The target was a septum formation-related domain-containing protein from bacteria, perhaps only one domain of it, with the sequence MDNARMRKATPWVTLVLVLAALASACGDVRDENGTISRSGLLSVHDLRAGDCGFQPTDGEVEQIEVTPCDKEHDIEVMSVLSYDRGDEYDQASVEAFADQVCVEAFEEFVGLPYGESLHDVIKLTPNQESWYQEDLQDREVACLFVRANGEAAGSARGINE

The binder was a 63-residue minibinder, and its starting sequence was MPRPARRYDPESTLLEDAWAERLREARSGEELRELVEEMLFFMAVKARLRAERRARRRGRPRR

This is the structural model for those sequences.
């Protein structure tokens, strides 16, 4: 009996991995290590700590413009934290949580308390739609560091101002 | 299917909350007044800087 029908990993697995990699690279702002490697629009739900970019307009934010941190930027994601407070959306409770954790994240990230820095914070929080969408069930708060005075290159972590 | 938004609300008590403990720890009326004045200074400066950033962002072409 010939066991040649046992799956050979090399040619078929290589083709699948190559196709998956090409699909991931097409339109993707992240390299294979998960680092933002080119500028582009990113869903707010895909933000990760350390991502750099440009501040969104207020209100409802679907996407944020990201760029590699070695390019000029005016925001950097300090943290993305989960809000764990049951199944019902409560905007006031979500915003209070976001206020607390983003002020704490700011001091840890910058090295100064938020109230003693000219730099700023943007909080991105779940809304009703993202909270109840079955394939998302958004429970995350993104805390964004915002440069006070224009754009600069390099991470702002430890900037101590 | 478009993914839903997240909320960005620029109005917030974030600065007042950040200062709350320092204000509660004040030991005199003079110290409290000085801390409130410092807080109000940062509020005014941050509000101005926010407005300037919004103006610069609106003038920038989308990428």
């Amino acid at each position: 009996m010939d066991n040649a029908r046992m799956r050979k990993a090399t040619p078929w697995v290589t083709l699948v991995l190559v196709l998956a990699a090409l699909a991931s690279a097409c339109g993707d702002v992240r390299d294979e290590n998960g680092t933002i490697s080119r500028s582009g629009l990113l869903s707010v739900h895909d933000l990760r700590a350390g991502d750099c970019g440009f501040q969104p307009t207020d209100g409802e934010v679907e996407q944020i413009e990201v760029t590699p941190c070695d390019k000029e930027h005016d925001i950097e994601v300090m943290s993305v934290l989960s809000y764990d407070r049951g199944d019902e959306y409560d905007q006031a409770s979500v915003e209070a949580f976001a206020d607390q954790v983003c002020v704490e994240a700011f001091e840890e990230f910058v090295g100064l308390p938020y109230g003693e820095s000219l730099h700023d914070v943007i909080k991105l929080t779940p809304n009703q739609e993202s909270w109840y969408q079955e394939d998302l069930q958004d429970r995350e708060v993104a805390c964004l560091f915002v440069r006070a005075n224009g754009e600069a290159a390099g991470s702002a972590r430890g900037i101590n101002e | 299917m478009p993914r839903p938004a997240r909320r960005y609300d620029p109005e917030s008590t974030l600065l007042e909350d950040a200062w709350a403990e320092r204000l509660r720890e004040a030991r005199s009326g003079e110290e409290l007044r000085e801390l409130v004045e410092e807080m109000l200074f940062f509020m005014a400066v941050k509000a101005r800087l926010r407005a300037e950033r919004r103006a610069r962002r609106r003038g920038r072409p989308r990428r």

In the starting model, the binder's N-terminal loop lay along the target, and two helices covered the neighbouring surface. In the loop, binder residues R3, R6 and R7 formed salt bridges with target residues D46, D138, E140 and E95, while Y8 rested among P56, T57, D58, V61, I122 and L124. Binder residues L14, L15 and W19 met the target around Y114 and G115. On the second helix, F42 and K46 reached the 114-119 stretch, and R50 and R53 formed salt bridges with D120. The structures were computed, and each verdict below rests on predicted interface scores, not on measured binding.

The first mutant was P4->N/W19->S. In the N-terminal loop, P4 lay against target E129, S130, Q133 and L136, with a backbone hydrogen bond to H45; on helix 1, the W19 side chain covered G115 and hydrogen-bonded to its backbone. The mutant scored level with the starting design, which remained the running best. N4 kept only the H45 bond and S19 had no steady partner, so neither lost patch appeared decisive in this pairing.

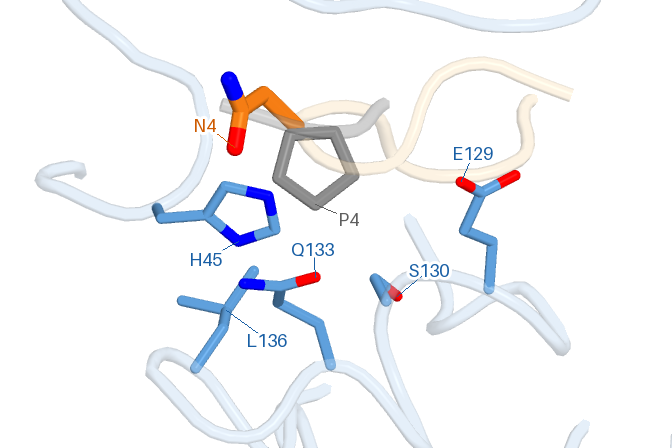
P4->N, with the old side chain in gray, the new one in orange and target residues H45, E129, S130, Q133 and L136 in blue. Dashes in these pictures mark polar contacts in a single prediction; the text follows the consensus of the predictions, so the two can differ.

F42->Y/K46->R altered helix 2. F42 touched target E116, S117 and L118, while the K46 side chain hydrogen-bonded to the backbone of Y114, S117 and H119. Again the score was about equal, and the running best stood. Y42 kept its predecessor's contacts, and R46 lost the H119 bond but gained a salt bridge with D120. Keeping the aromatic ring and the positive charge probably explains the tolerance.

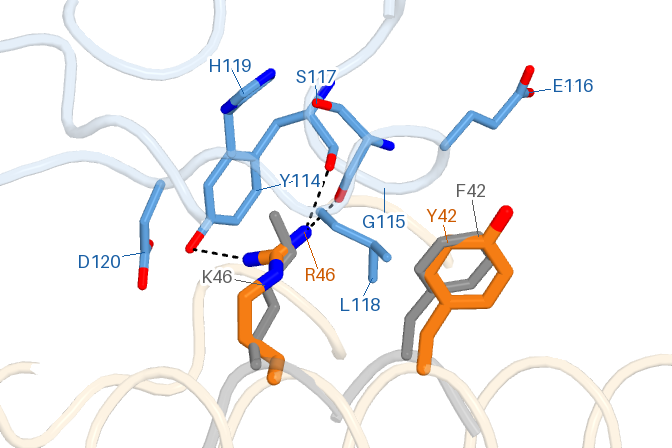
F42->Y and K46->R beside target residues Y114, G115, E116, S117, L118, H119 and D120.

Next came R7->G/K46->L. R7, in the loop, packed against target Q91, formed a salt bridge with E95 and shared backbone hydrogen bonds with T125; K46 held the backbone positions just described. This mutant was expected to be a weaker binder, and neither change was kept. G7 retained one backbone bond to T125, and L46 made only slight contact with Y114 and D120. Both changes removed a positive charge from a surface rich in acidic residues, a plausible but unseparated cause.

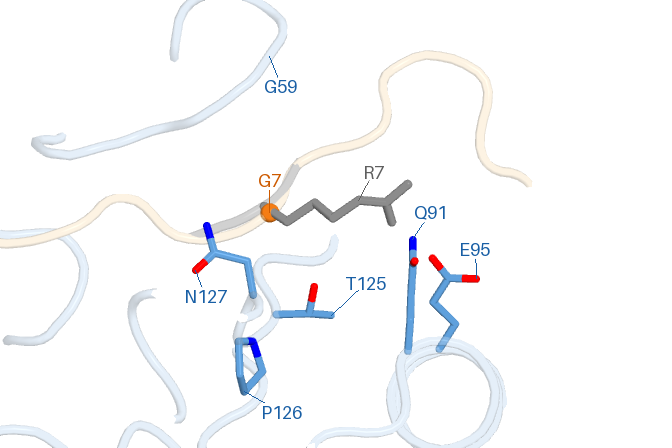
R7->G near target residues G59, Q91, E95, T125, P126 and N127.

In A5->N/F42->K, the small loop residue A5 sat against target E60, V61 and E62 with a backbone hydrogen bond to N127, and F42 covered E116, S117 and L118. The mutant scored below the running best, which was retained. N5 added hydrogen bonds to E60 and to the backbone of E62, yet K42 barely reached G115 and E116. Loss of the nonpolar ring at position 42 may have outweighed the polar gains at position 5.

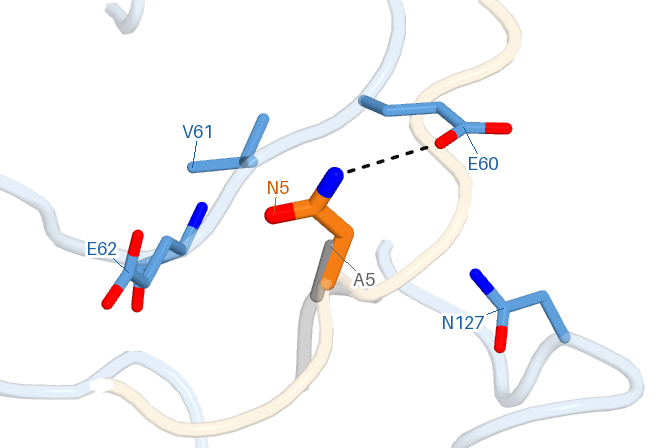
A5->N near target residues E60, V61, E62 and N127.

R3->E/R60->H changed both ends of the chain. R3 packed on target H45 and formed a salt bridge with D46; R60, in the C-terminal loop, had no steady contact. The score barely moved, so the running best stayed in place. E3 exchanged its old contacts for a hydrogen bond to S43, and H60 remained without a partner. The D46 salt bridge therefore seemed dispensable in this background.

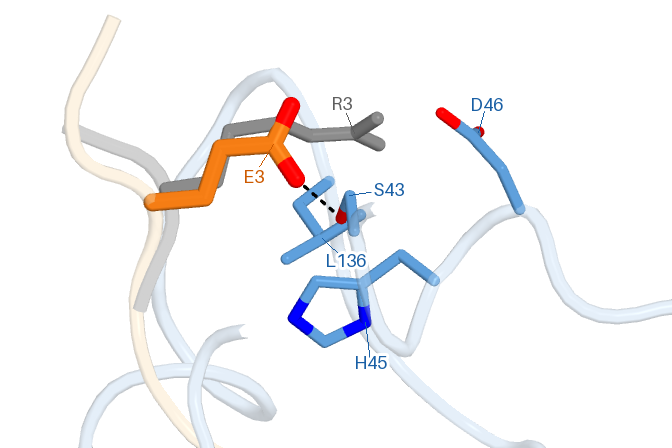
R3->E near target residues S43, H45, D46 and L136.

The mutant A5->T/R7->P/R56->Y combined two loop changes with one on helix 2. A5 and R7 had the contacts already described, and R56 touched nothing steadily. It was expected to be a weaker binder, and all three changes were dropped. T5 kept the old contacts and added a hydrogen bond to E60, whereas P7 lost the E95 salt bridge and the T125 backbone bonds, touching only N127. The losses at position 7 are the likelier cause, though the changes were not separated.

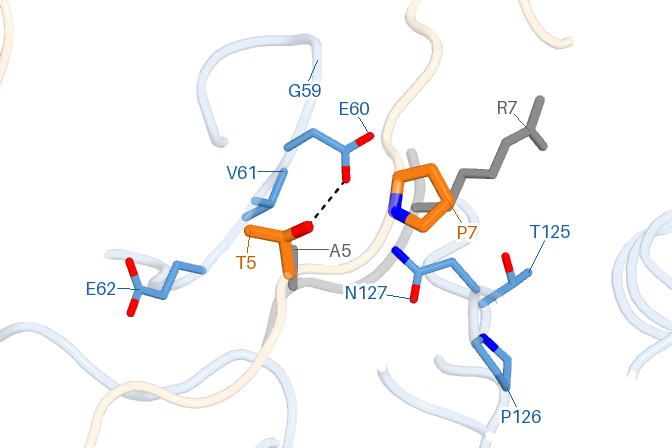
A5->T and R7->P near target residues G59, E60, V61, E62, T125, P126 and N127.

E11->D/L15->F followed. E11, in the loop, had no steady contact, while L15, at the start of helix 1, packed against target Y114 and G115. This mutant scored above the running best and replaced it, so D11 and F15 were carried forward. D11 still touched nothing, and F15 packed on Y114 alone. An aromatic ring facing a tyrosine is a reasonable explanation, but E11->D was not tested apart from it.

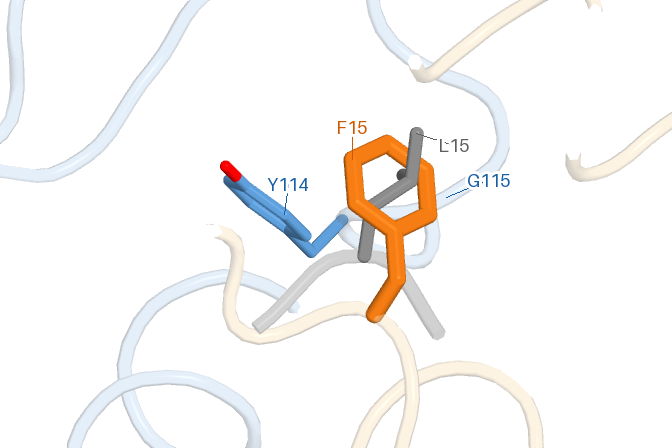
L15->F near target residues Y114 and G115.

A5->R/R6->Y placed a large change beside another. A5 still lay against target E60, V61 and E62; the R6 side chain formed salt bridges with D138 and E140, bonded to the backbone of V44 and packed over H45, L124 and T125. The mutant scored far below the running best, which was unchanged. R5 gained salt bridges with E60 and E129, but Y6 had none, and R3 lost its salt bridge with D46. New charge pairs at position 5 evidently did not compensate, perhaps because arginine is so much bulkier than alanine.

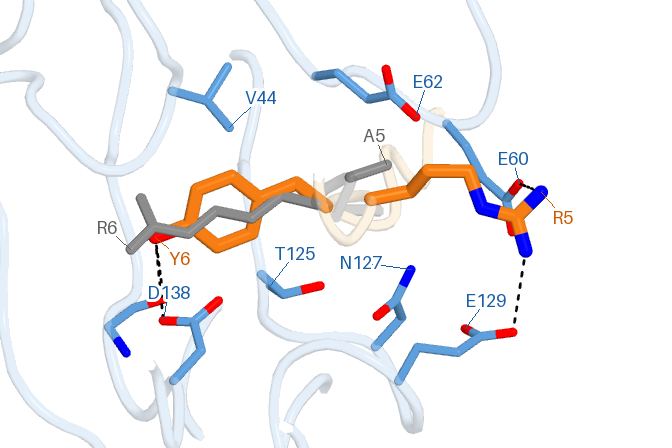
A5->R and R6->Y near target residues V44, E60, E62, T125, N127, E129, D138 and E140.

Three positions changed in A5->D/F42->Y/L49->V. A5 had its usual neighbours, F42 packed on target G115, E116 and S117, and L49, on helix 2, lightly touched L118, A148 and N149. The mutant was expected to be a much weaker binder, and the running best stood. The model gave no reliable placement, so no new contacts can be described. Aspartate would bring negative charge towards E60 and E62, a possible contributor.

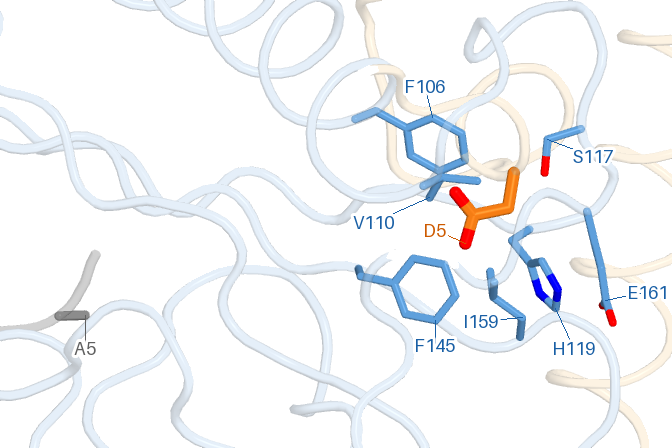
A5->D laid onto the earlier design's pose, with target residues F106, V110, S117, H119, F145, I159 and E161 drawn.

With R7->H/W19->Q, the changes fell on R7, which held target Q91, E95 and the T125 backbone, and on W19, which packed on G115. The result scored below the running best, and neither was adopted. H7 hydrogen-bonded to E60 and kept its backbone link to T125 but lost Q91 and E95; Q19 bonded to the G115 backbone without packing there. Losing arginine's lasting charge opposite E95 probably contributed.

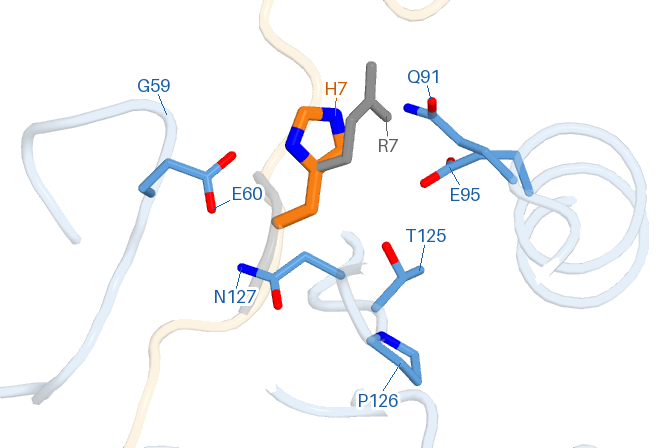
R7->H near target residues G59, E60, Q91, E95, T125, P126 and N127.

R7->M/P10->Y/R53->K touched the same arginine again, along with P10, which packed on target D58, and R53, which hydrogen-bonded to Q55, formed a salt bridge with D120 and packed on V146. The mutant was expected to be a weaker binder and was set aside. M7 moved to G59 and E60, Y10 only grazed D120 and V121, and K53 paired with D74 while bonding to Q55 and the R147 backbone. An uncharged side chain at position 7 again left E95 unpaired.

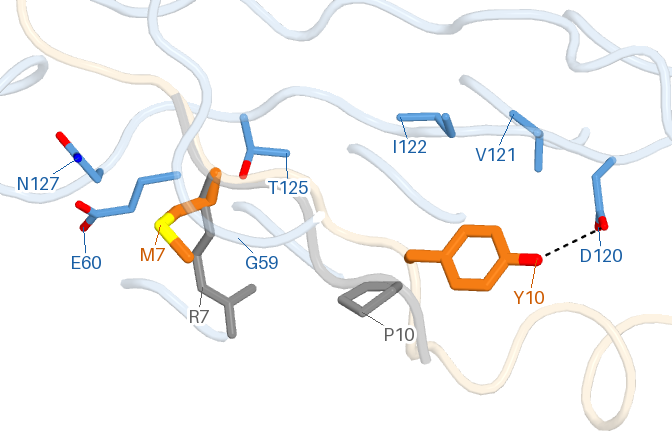
R7->M and P10->Y near target residues G59, E60, D120, V121, I122, T125 and N127.

In R6->Q/R60->K, R6 began with its salt bridges to target D138 and E140, and R60 only grazed E151. The score was nearly unchanged, and the running best was kept. Q6 held its packing on V44, H45, L124 and T125 and hydrogen-bonded to D138 and the E140 backbone; K60 had no steady contact. A polar side chain of similar reach seemed able to stand in for the charge.

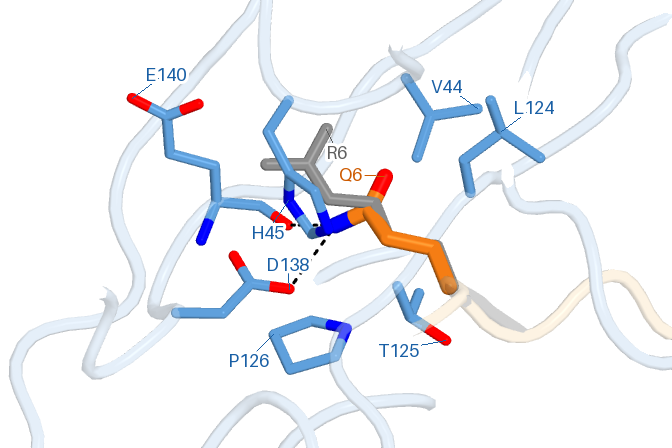
R6->Q near target residues V44, H45, L124, T125, P126, D138 and E140.

A5->P/L14->P/F42->I put two prolines in the loop. A5 touched target E60, V61 and E62, L14 packed on D99, V103, Y114, V121 and K123, and F42 lay against G115, E116 and S117. This mutant scored above the running best and took its place, carrying P5, P14 and I42 forward. P5 kept all of A5's contacts, P14 kept those to D99, V103 and Y114, and I42 kept G115 and E116. The contacts do not explain the improvement, nor can it be assigned to one change.

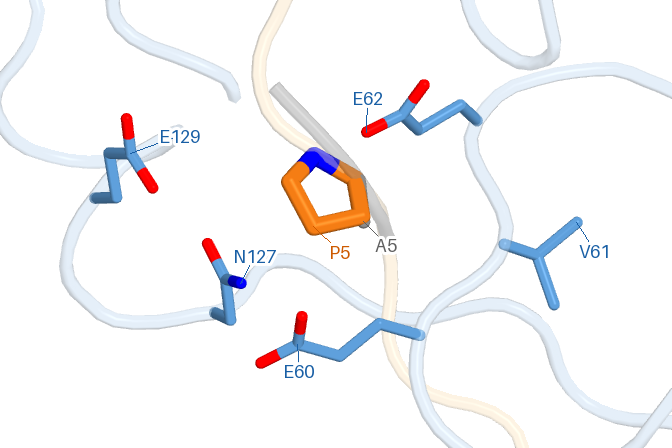
A5->P near target residues E60, V61, E62, N127 and E129.

L49->G/R53->N altered helix 2 where L49 packed on target A148, and R53 bonded to Q55, packed on V146 and formed a salt bridge with D120. It was expected to be a stronger binder and became the running best, with G49 and N53 retained. G49 barely met A148; N53 kept the Q55 hydrogen bond, touched D74 and bonded to the R147 backbone. Asparagine's polarity suits those partners, but K53 had reached them too in a weaker-scoring mutant, so the cause remains open.

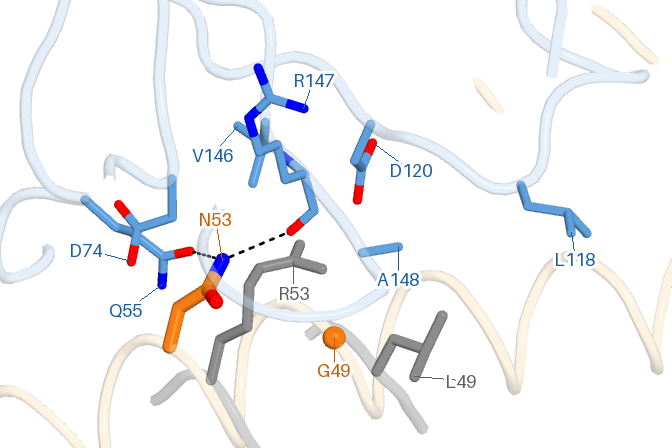
L49->G and R53->N near target residues Q55, D74, L118, D120, V146, R147 and A148.

Y8->T/R63->K tested the loop tyrosine, which packed on target P56, T57, D58, I122 and L124 and shared a backbone hydrogen bond with G59; R63 had no steady contact. The mutant scored far below the running best, which remained unchanged. The binder shifted, and neither T8 nor K63 found a steady partner. Threonine's lack of an aromatic ring is the likelier problem, since R63->K preserved charge at a position without contacts.

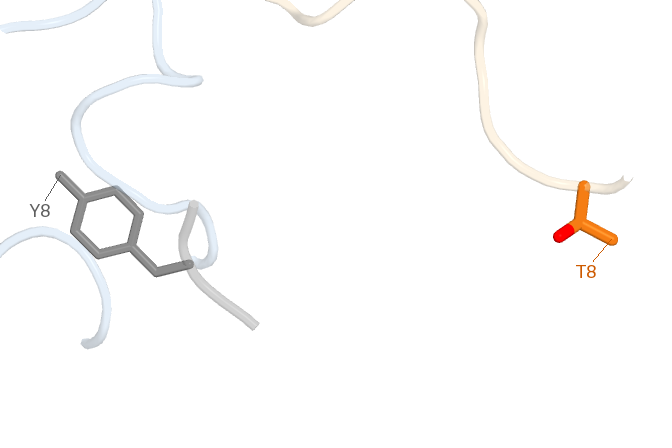
Y8->T, with the old binder laid onto the new pose and no target residue close enough to be drawn.

R3->Y/P4->N/Y8->Q returned to three loop positions. R3 paired with target D46, P4 packed on E129, S130, Q133 and L136, and Y8 filled the site just described. This too was expected to be a much weaker binder, and nothing was carried forward. Y3 moved to E60 and E62, N4 kept Q133 and L136, and Q8 held the G59 backbone bond but packed only on I122 and L124. Glutamine's polarity did not replace the tyrosine ring, although the other changes may have added to the loss.

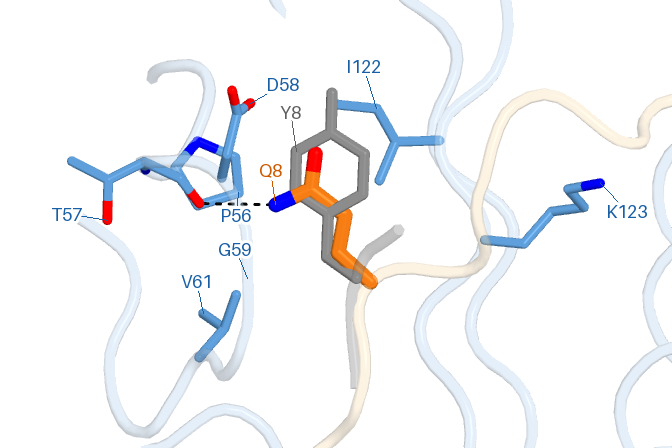
Y8->Q near target residues P56, T57, D58, G59, V61, I122 and K123.

The mutant P14->A/R50->Q/R57->K trimmed P14, which packed on target D99, V103, Y114 and V121; removed the charge of R50, which paired with D120; and replaced R57, which paired with E65 and E151. It scored on a par with the running best, which was retained. A14 made only light contact, Q50 hydrogen-bonded to Q55 and D120, and K57 bonded to the Q55 backbone. Polar replacements probably preserved enough of the helix 2 contacts.

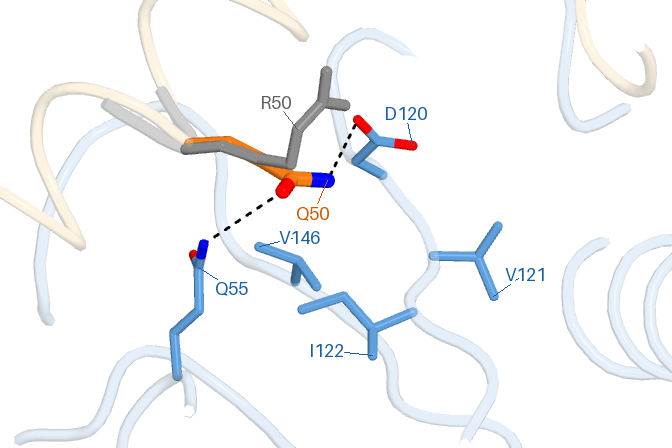
R50->Q near target residues Q55, D120, V121, I122 and V146.

P14->R/G49->M/N53->H enlarged three side chains. P14 had the contacts just listed, G49 barely touched target A148, and N53 bonded to Q55 and the R147 backbone while packing on D74. The mutant scored far below the running best, and all three changes were rejected. R14 only brushed D99, M49 packed on A148, and H53 kept Q55 alone. Added bulk may have been poorly accommodated, but the trio cannot be separated.

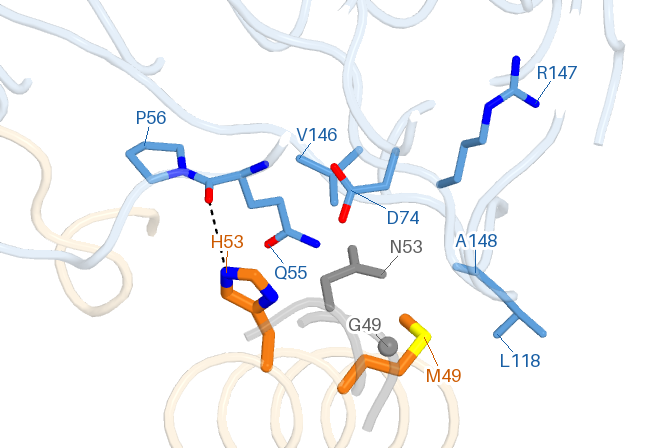
G49->M and N53->H near target residues Q55, P56, D74, L118, V146, R147 and A148.

The overall best was therefore the L49->G/R53->N mutant, which also carried D11, F15, P5, P14 and I42, and which was expected to be a far stronger binder than the starting design: MPRPPRRYDPDSTPFEDAWAERLREARSGEELRELVEEMLFIMAVKARGRAENRARRRGRPRR

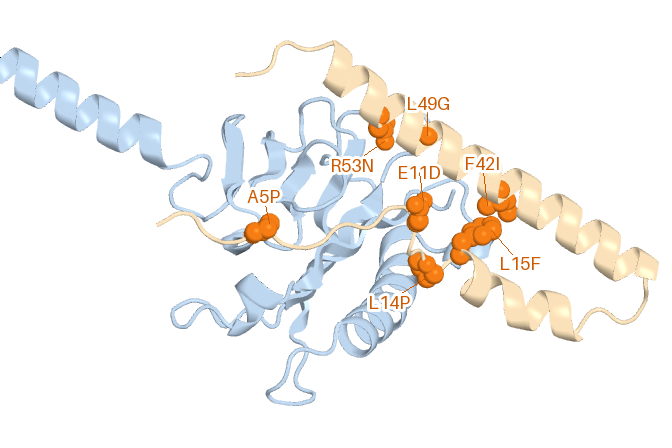
The whole final complex, with the target in pale blue, the binder in pale orange and the side chains that differ from the start as orange spheres.

Taken together, the predictions favored a binder whose N-terminal loop carried much of the interface. Position 8 called for an aromatic side chain against target P56, T57, D58, I122 and L124; threonine and glutamine both accompanied large losses. Position 7 favored arginine, facing Q91 and E95, since glycine, proline, histidine and methionine all appeared in weaker-scoring mutants, though never alone. Position 6 accepted arginine or glutamine, whereas tyrosine fell in a poor pair. Position 5 favored small, nonpolar proline over polar or charged residues near E60 and E62, again without an isolated test. R3 looked replaceable by glutamate.

Around Y114, phenylalanine at 15 and proline or alanine at 14 were compatible with good scores, while arginine at 14 was best avoided. On helix 2, position 42 favored a nonpolar or aromatic side chain over lysine, and position 46 a positive one that could reach the Y114-H119 backbone. Position 50 needed a polar partner for D120, charged or not. Glycine at 49 and asparagine at 53 were favored together, with bulkier replacements there a risk. The broader lesson was to match the acidic patches with positive or polar groups, keep the tyrosine in its site, and not assume that an extra contact would improve the prediction.